Substitutions in a nanobody directed at a Symbiodinium PDZ domain-containing protein

The target is a PDZ domain-containing protein from Symbiodinium, possibly a single domain of it: MADTGRTLGEEFDVMLSGGSGKWRLGAFTFKEHNGLRIAAIHSTGALCDWNKAHPEKQVKAGDLLVEIDSQKPEGGMRGNGKELYEELLRVPRPCRLVIGAGPLHVG

The starting nanobody, numbered sequentially rather than by an antibody scheme, is: EVQLVESGGGQVETGGSLRLSCQASGSLSSLDEVAWFRQRPGKEREFVATIEIGDGSTTYGSSVKGRFTISRDNAKSTVYLQMNSLKPEDTAVYYCYAESPRDNSWGQGTQVTVSS

Structure prediction before any mutation:
Amino acid sequence: MADTGRTLGEEFDVMLSGGSGKWRLGAFTFKEHNGLRIAAIHSTGALCDWNKAHPEKQVKAGDLLVEIDSQKPEGGMRGNGKELYEELLRVPRPCRLVIGAGPLHVG
Amino acid sequence: EVQLVESGGGQVETGGSLRLSCQASGSLSSLDEVAWFRQRPGKEREFVATIEIGDGSTTYGSSVKGRFTISRDNAKSTVYLQMNSLKPEDTAVYYCYAESPRDNSWGQGTQVTVSS
């Protein structure tokens, strides 16, 4: 119950910096109808690196990925979990992720 | 599409051990990651452990770290979950889940019951 500062569904940005070669988000996810649920964060990968660098703005298990914004002129992509998962497989860095604060781990 | 079949569930006493198997219908090398989840009575599925097929990296849920070990046998196209020091709160249906670039698949689940 220590997570008292987060509002359910409040969105925040995660900026994944550029890097060479292939990259991984570093999270195990579930495909949901309204986004891609972060089920677990791996000990390595882009989200782990983000969390280390941004202790006040961490992604947590239970959060929902709702948008991926590549640098393409089309702007960000919002979609269901399947669409977002497929976009993660092809999106290059740098990219911006929009994360909705979900209920913290309740199960 | 990959098919997953879990096996090895059953009833065991507190402190006991059990090994679950998840056999995939194709080569594990076609998969990105294989994970175990569990669903306790009245609760949502929760993460247990995962193994990244490419480099063998593993990640564990906090409630099972140190007690459970995920591993794989590429020749048998099988991922294992070795569960040691079992507790009544480990009672759940355990599911295998595989991710690949094109699809993702759940197994049917296998029941683990840990008696006091």
């Amino acid at each position: 119950m220590a997570d008292t500062g987060r509002t359910l569904g409040e969105e925040f940005d995660v900026m994944l910096s550029g890097g060479s070669g292939k990259w991984r988000l570093g999270a195990f996810t579930f495909k949901e109808h309204n986004g891609l649920r972060i089920a677990a964060i791996h000990s390595t990968g882009a989200l782990c690196d983000w969390n280390k660098a941004h202790p006040e703005k961490q992604v947590k298990a239970g959060d929902l990925l709702v948008e991926i914004d590549s640098q393409k002129p089309e702007g960000g992509m919002r979609g269901n979990g399947k669409e977002l998962y497929e976009e993660l497989l092809r999106v290059p860095r740098p990219c911006r992720l929009v994360i909705g604060a979900g209920p913290l781990h309740v199960g | 599409e990959v098919q997953l079949v879990e096996s090895g569930g059953g009833q065991v006493e507190t402190g006991g051990s059990l090994r679950l198997s998840c056999q995939a219908s194709g080569s594990l090398s076609s998969l990105d990651e294989v994970a175990w989840f569990r669903q306790r009575p009245g609760k949502e599925r929760e993460f247990v452990a995962t193994i990244e097929i490419g480099d063998g990296s593993t990640t564990y849920g906090s409630s099972v770290k140190g007690r459970f070990t995920i591993s794989r046998d590429n020749a048998k196209s099988t991922v294992y979950l070795q569960m040691n020091s079992l507790k009544p709160e480990d009672t759940a249906v355990y599911y295998c889940y595989a991710e690949s670039p094109r699809d993702n698949s759940w197994g049917q689940g296998t029941q683990v019951t840990v008696s006091s």

All structures and binding outcomes here are computed predictions, and none has been measured.

The first mutant, T59D, changes a CDR2 threonine that rests against the target's H42. With T59D in place, the target is predicted to be engaged about as well as by the parent. The aspartate hydrogen-bonds to target S43, while binder E33 loses its bond to H42. Gains and losses across the interface seem to cancel, and T59 stays.

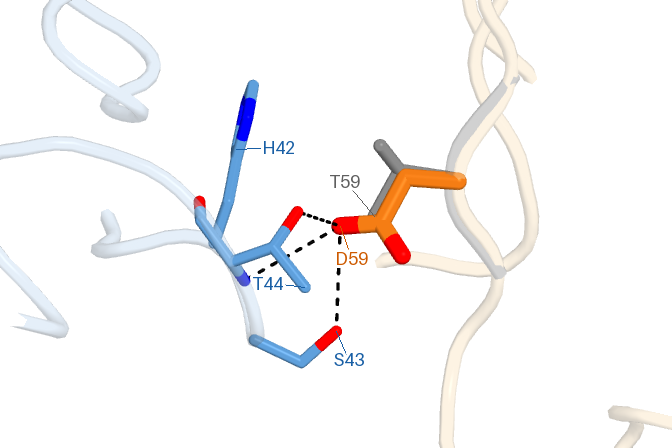
T59D near target H42, S43 and T44, with the parent overlaid on the mutant's pose; the old side chain is gray, the new one orange and the target's residues blue. These views use one predicted model apiece and draw its polar contacts as dashes; the discussion ignores those that don't recur across predictions.

D55E lengthens a CDR2 aspartate that has no steady contact with the target. Provided D55E is present, the binder's modelled hold tightens greatly. The glutamate lies against R24 in a target loop, and binder F47 and S57 gain contact with target F28 and H42. The extra methylene probably helps the acid reach the arginine. This mutant becomes the parent.

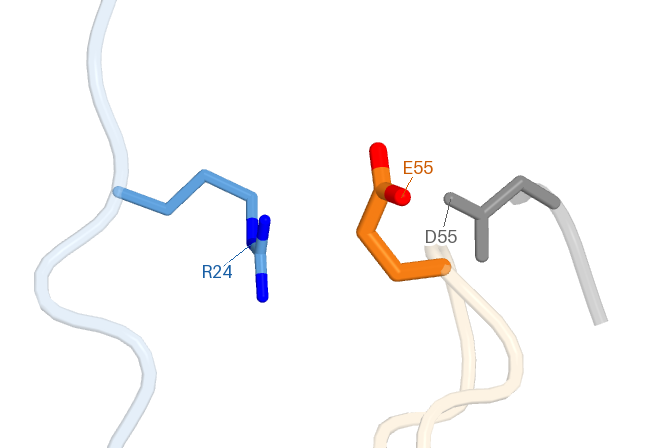
D55E beside target R24.

E99V replaces a CDR3 glutamate that forms a salt bridge with target K31 and touches Y85. Were the binder to take on E99V, the expected result would be little change in binding. Valine contacts target F28 and Y85, while binder P101 and N104 pick up K31. These contacts may offset the lost charge pair. The parent keeps E99.

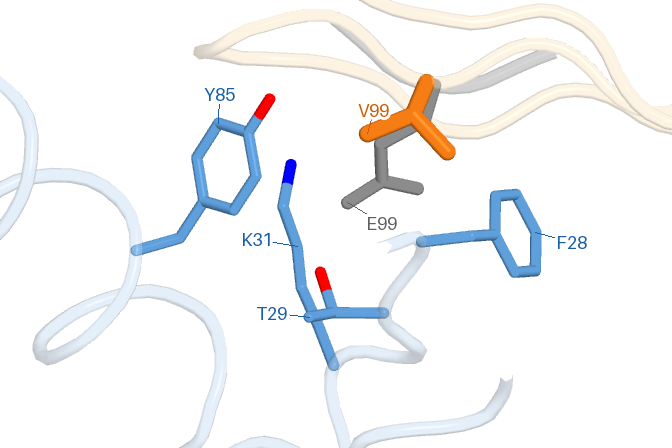
E99V among target F28, T29, K31 and Y85.

T59H alters a threonine that now touches target A40 and hydrogen-bonds to H42. Against the parent, the T59H mutant loses on predicted affinity. Histidine meets H42 without the hydrogen bond, and binder F47 and T50 come away from target F28. The bulkier ring may shift the binder, so it is not kept.

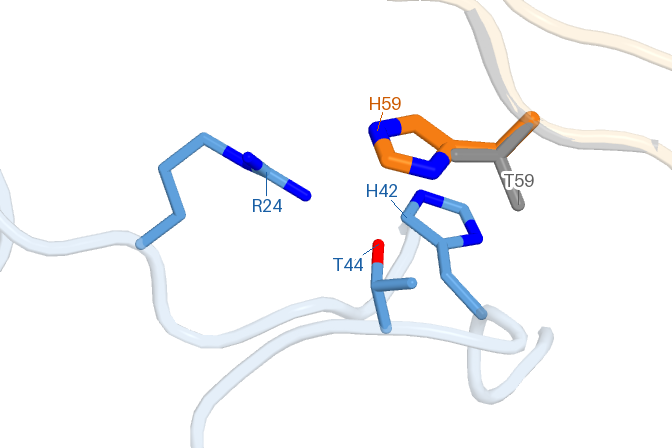
T59H near target R24, H42 and T44, with the parent overlaid on the mutant's pose.

P101D substitutes a CDR3 proline that sits against Y85 and L89 on a target helix. For predicted binding, P101D is very harmful. The mutant cannot be placed reliably on the target. A charge probably suits this hydrophobic patch poorly, and the loop may also miss proline's rigidity. P101 is retained.

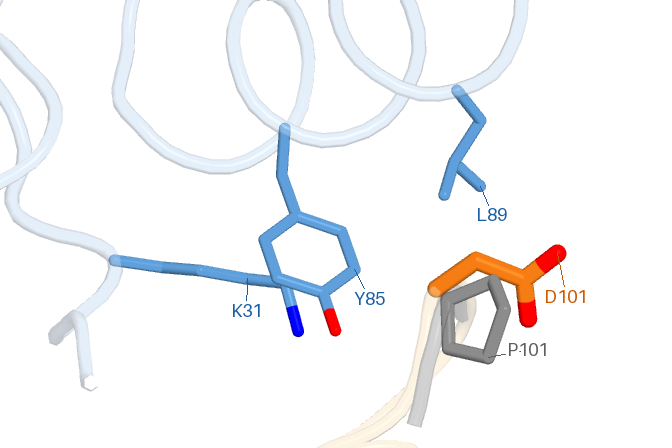
P101D with target K31, Y85 and L89.

E33S shortens a CDR1 glutamate that touches target F28 and H42 and hydrogen-bonds to the latter. If E33S is introduced, the computed verdict for binding is impairment. Serine preserves the hydrogen bond and the F28 contact but lies less snugly against H42, which binder S57 also leaves. It may be too small to fill the site, and it is set aside.

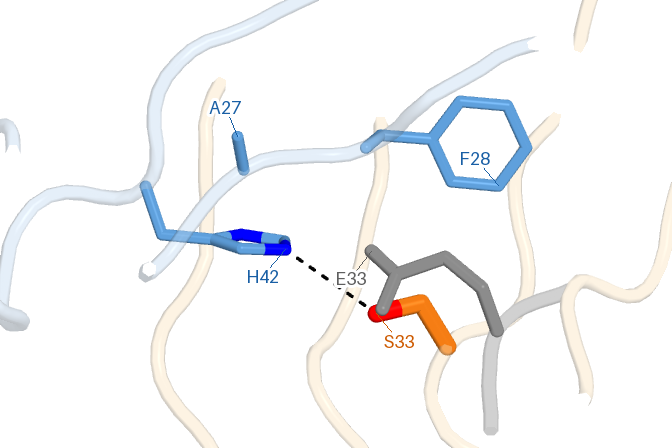
E33S with target A27, F28 and H42.

E33N puts an amide in place of the same glutamate, between target F28 and H42. With E33N in place, the target is predicted to be engaged far better than by the parent. Asparagine keeps the F28 contact and the H42 hydrogen bond and adds a bond to the backbone of target A27. Binder E99 also trades its K31 salt bridge for hydrogen bonds to target T29. An amide can both donate and accept hydrogen bonds, which likely suits it to linking strand and loop. The new parent carries D55E+E33N.

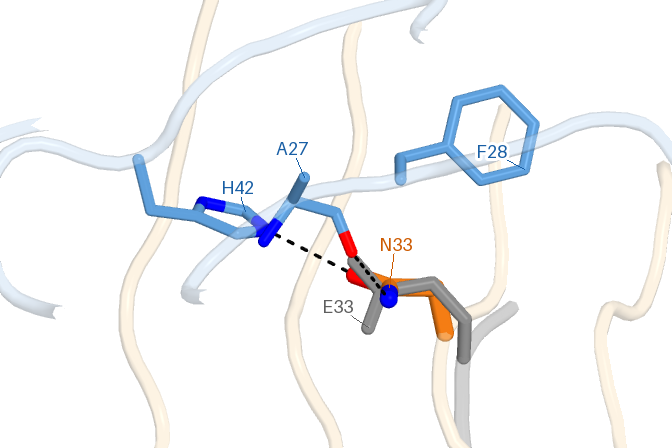
E33N with target A27, F28 and H42.

D32F replaces a CDR1 aspartate that hydrogen-bonds to target Y85. Provided D32F is present, the binder's hold is expected to loosen sharply. Phenylalanine contacts target Y85 and L89, but the hydrogen bond is gone and binder P101 loses Y85. The ring appears to compete with the proline for the helix, and D32 stays.

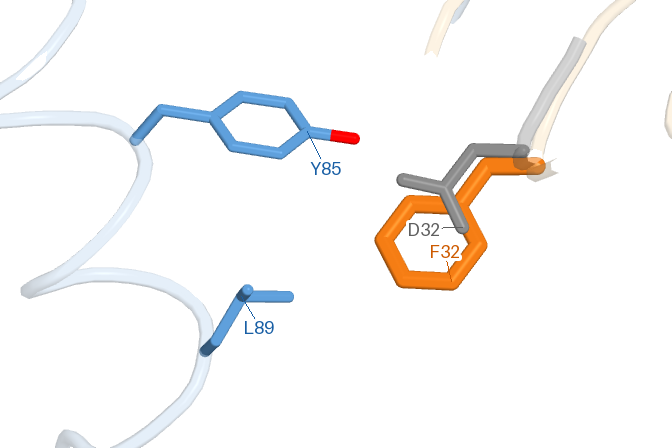
D32F beside target Y85 and L89.

N33A removes the amide that bonds to target A27 and H42 and leans on F28. Were the binder to take on N33A, the result would be a large predicted loss of binding. No dependable model of the complex emerges. A methyl group can make neither hydrogen bond, which plausibly explains the loss. N33 is kept.

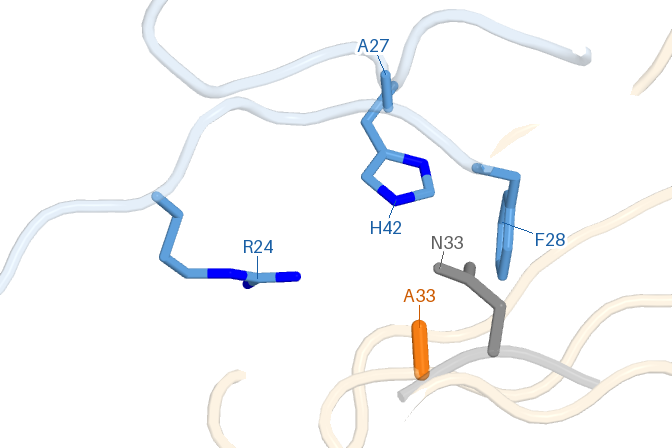
N33A with target R24, A27, F28 and H42.

E55D returns the glutamate lying against target R24 to the original aspartate. Against the parent, the E55D mutant loses heavily on modelled affinity. Aspartate forms a salt bridge with R24, and binder T59 gains contact with target H42, so the contacts do not explain the drop. The result does agree with the earlier preference for the longer side chain, and E55 remains.

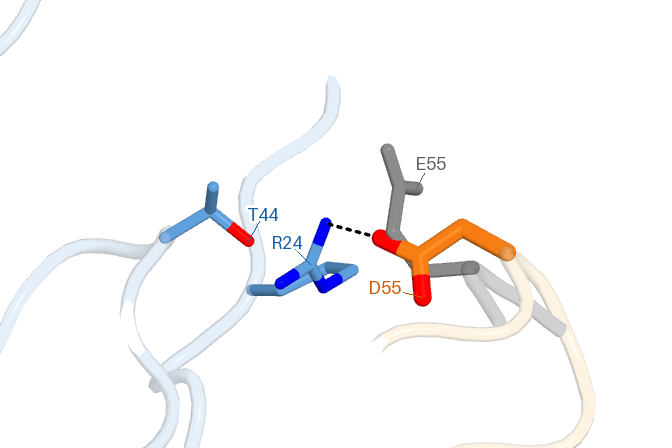
E55D near target R24 and T44.

S100T adds a methyl group to a CDR3 serine whose backbone hydrogen-bonds to target K31. For binding to the target, S100T is predicted to be harmful. The backbone bond persists and no other contact changes, leaving the cause unclear, although a branched side chain might strain the loop. The serine stays.

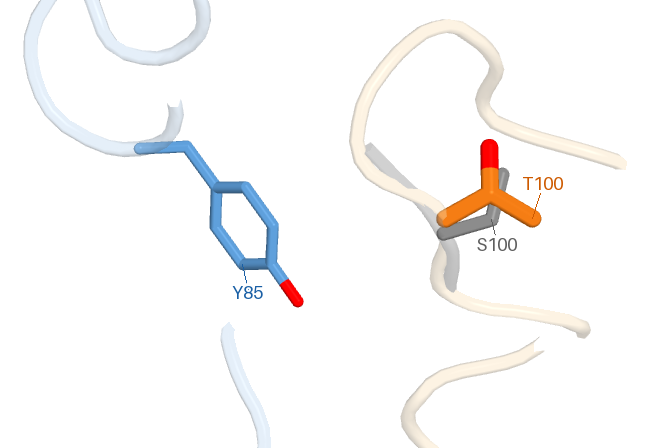
S100T near target Y85.

S57A removes the hydroxyl from a CDR2 serine that touches target H42 and hydrogen-bonds to T44. If S57A is introduced, the computed verdict is essentially no change. Alanine still meets H42, so the bond to T44 seems dispensable. The parent is left as it is.

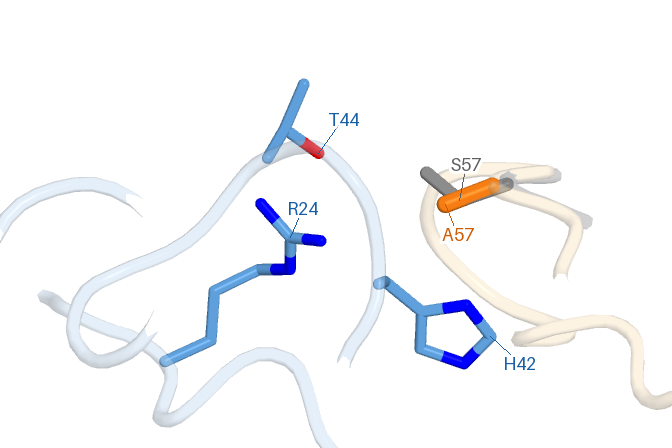
S57A with target R24, H42 and T44.

Y97P replaces a CDR3 tyrosine lying against F28 and F30 on a target strand. With Y97P in place, the target is engaged worse than by the parent, according to the prediction. Proline touches both rings, but binder N33 loses its bonds to target A27 and H42, and binder T50 leaves F28. Proline may distort the binder's backbone and reseat the interface. Y97 is retained.

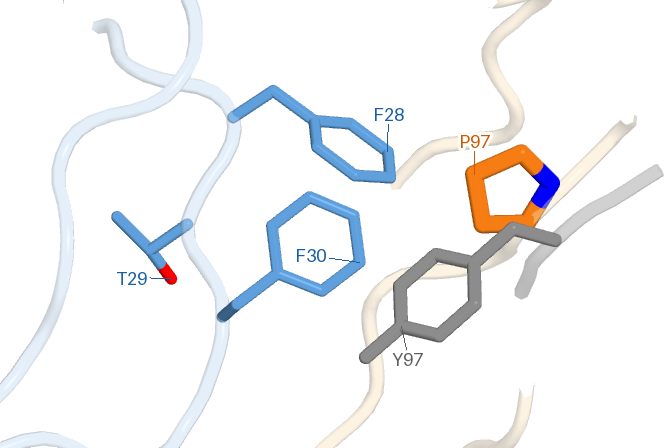
Y97P with target F28, T29 and F30.

T59F puts an aromatic ring where threonine hydrogen-bonds to target H42. Provided T59F is present, the predicted hold loosens greatly. The mutant's position on the target is uncertain. Since the small aspartate was tolerated in the starting design and histidine was unfavorable later, this site probably has little room for a ring. T59 stays.

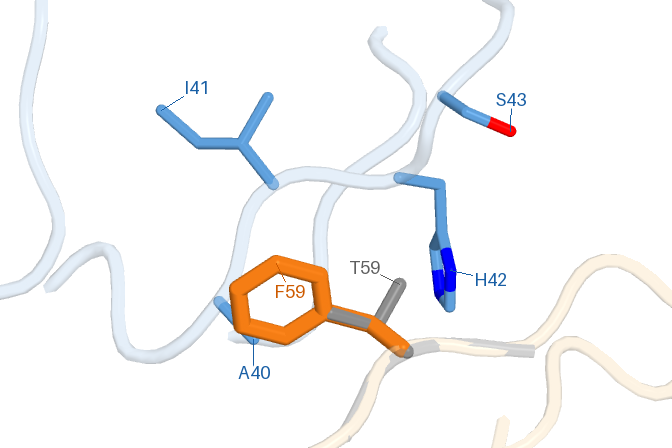
T59F near target A40, I41, H42 and S43, with the mutant overlaid on the parent's pose.

E52P changes a CDR2 glutamate that forms a salt bridge with target R24 and touches H42. Were the binder to take on E52P, a severe loss of binding would be expected. The prediction settles on no trustworthy arrangement. Proline removes the charge and constrains the backbone, and either could be responsible. It is not adopted.

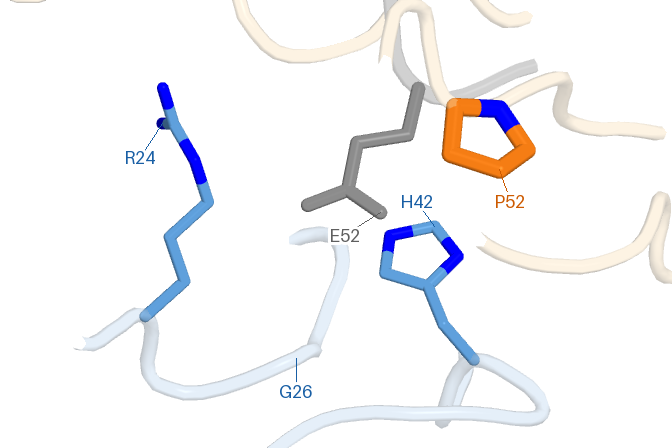
E52P with target R24, G26 and H42.

E52I exchanges that same partner of target R24 and H42 for a branched hydrophobic residue. Against the parent, the E52I mutant loses by a wide margin on predicted affinity. Again no convincing complex is found. Isoleucine lacks proline's backbone restriction, so the missing salt bridge is the likelier common cause. E52 is kept.

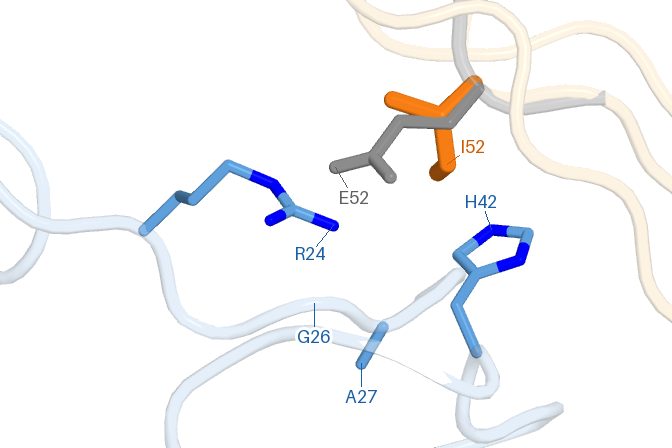
E52I near target R24, G26, A27 and H42, with the mutant overlaid on the parent's pose.

N33F places a large ring where asparagine contacts target F28 and bonds to A27 and H42. For predicted binding, N33F is very harmful. The mutant has no well-defined binding mode. Phenylalanine offers no side-chain hydrogen bonds and may crowd the site. Taken together, the substitutions here suggest that both polarity and size matter, and N33 stays.

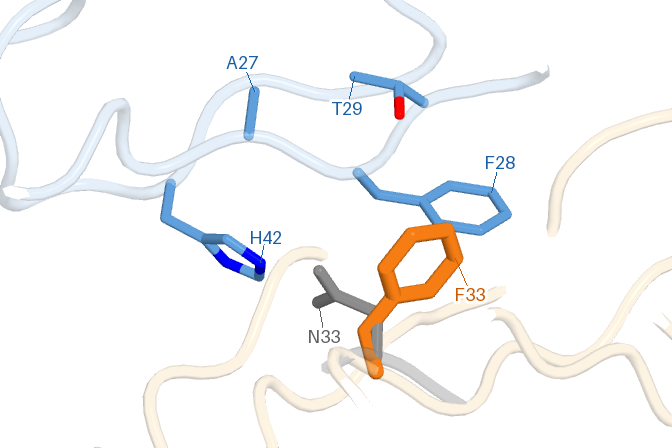
N33F near target A27, F28, T29 and H42, with the mutant overlaid on the parent's pose.

The best design is D55E+E33N, which has a confidently modelled interface and is predicted to bind far better than the starting nanobody: EVQLVESGGGQVETGGSLRLSCQASGSLSSLDNVAWFRQRPGKEREFVATIEIGEGSTTYGSSVKGRFTISRDNAKSTVYLQMNSLKPEDTAVYYCYAESPRDNSWGQGTQVTVSS

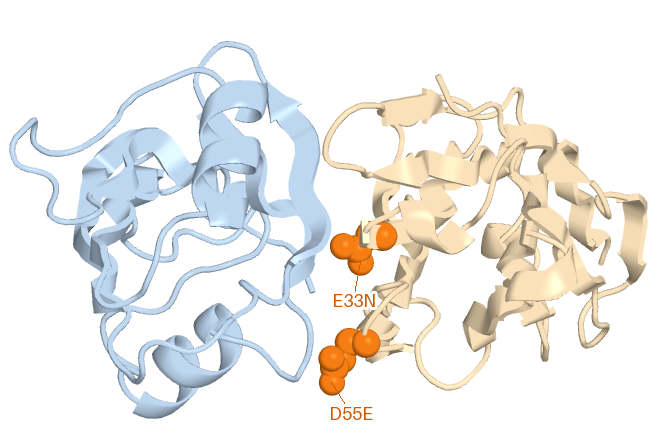
The final complex, with the target pale blue, the binder pale orange and the substituted side chains E55 and N33 as orange spheres.

For this target, the predictions favor a binder that covers the strand residues F28 and F30 with aromatic side chains and surrounds them with well-fitted polar contacts. Binder Y97 supplies that cover along with framework F37, F47 and W106, which were not varied. At binder position 33, asparagine is favored, linking the target's A27 backbone to H42. Target R24 is best met by glutamates at binder positions 52 and 55, and the target's Y85 and L89 helix by proline at 101, with aspartate at 32 bonding to Y85. Binder position 59 suits a small polar residue and 100 prefers serine to threonine, whereas 57 accepts alanine and 99 accepts valine.

The predictions disfavor rings at binder positions 32, 33 and 59, very small residues at 33, loss of the acid at 52, a shorter acid at 55, proline at 97 and aspartate at 101. A new contact alone is no assurance of better predicted binding, since it may come at the expense of its neighbors.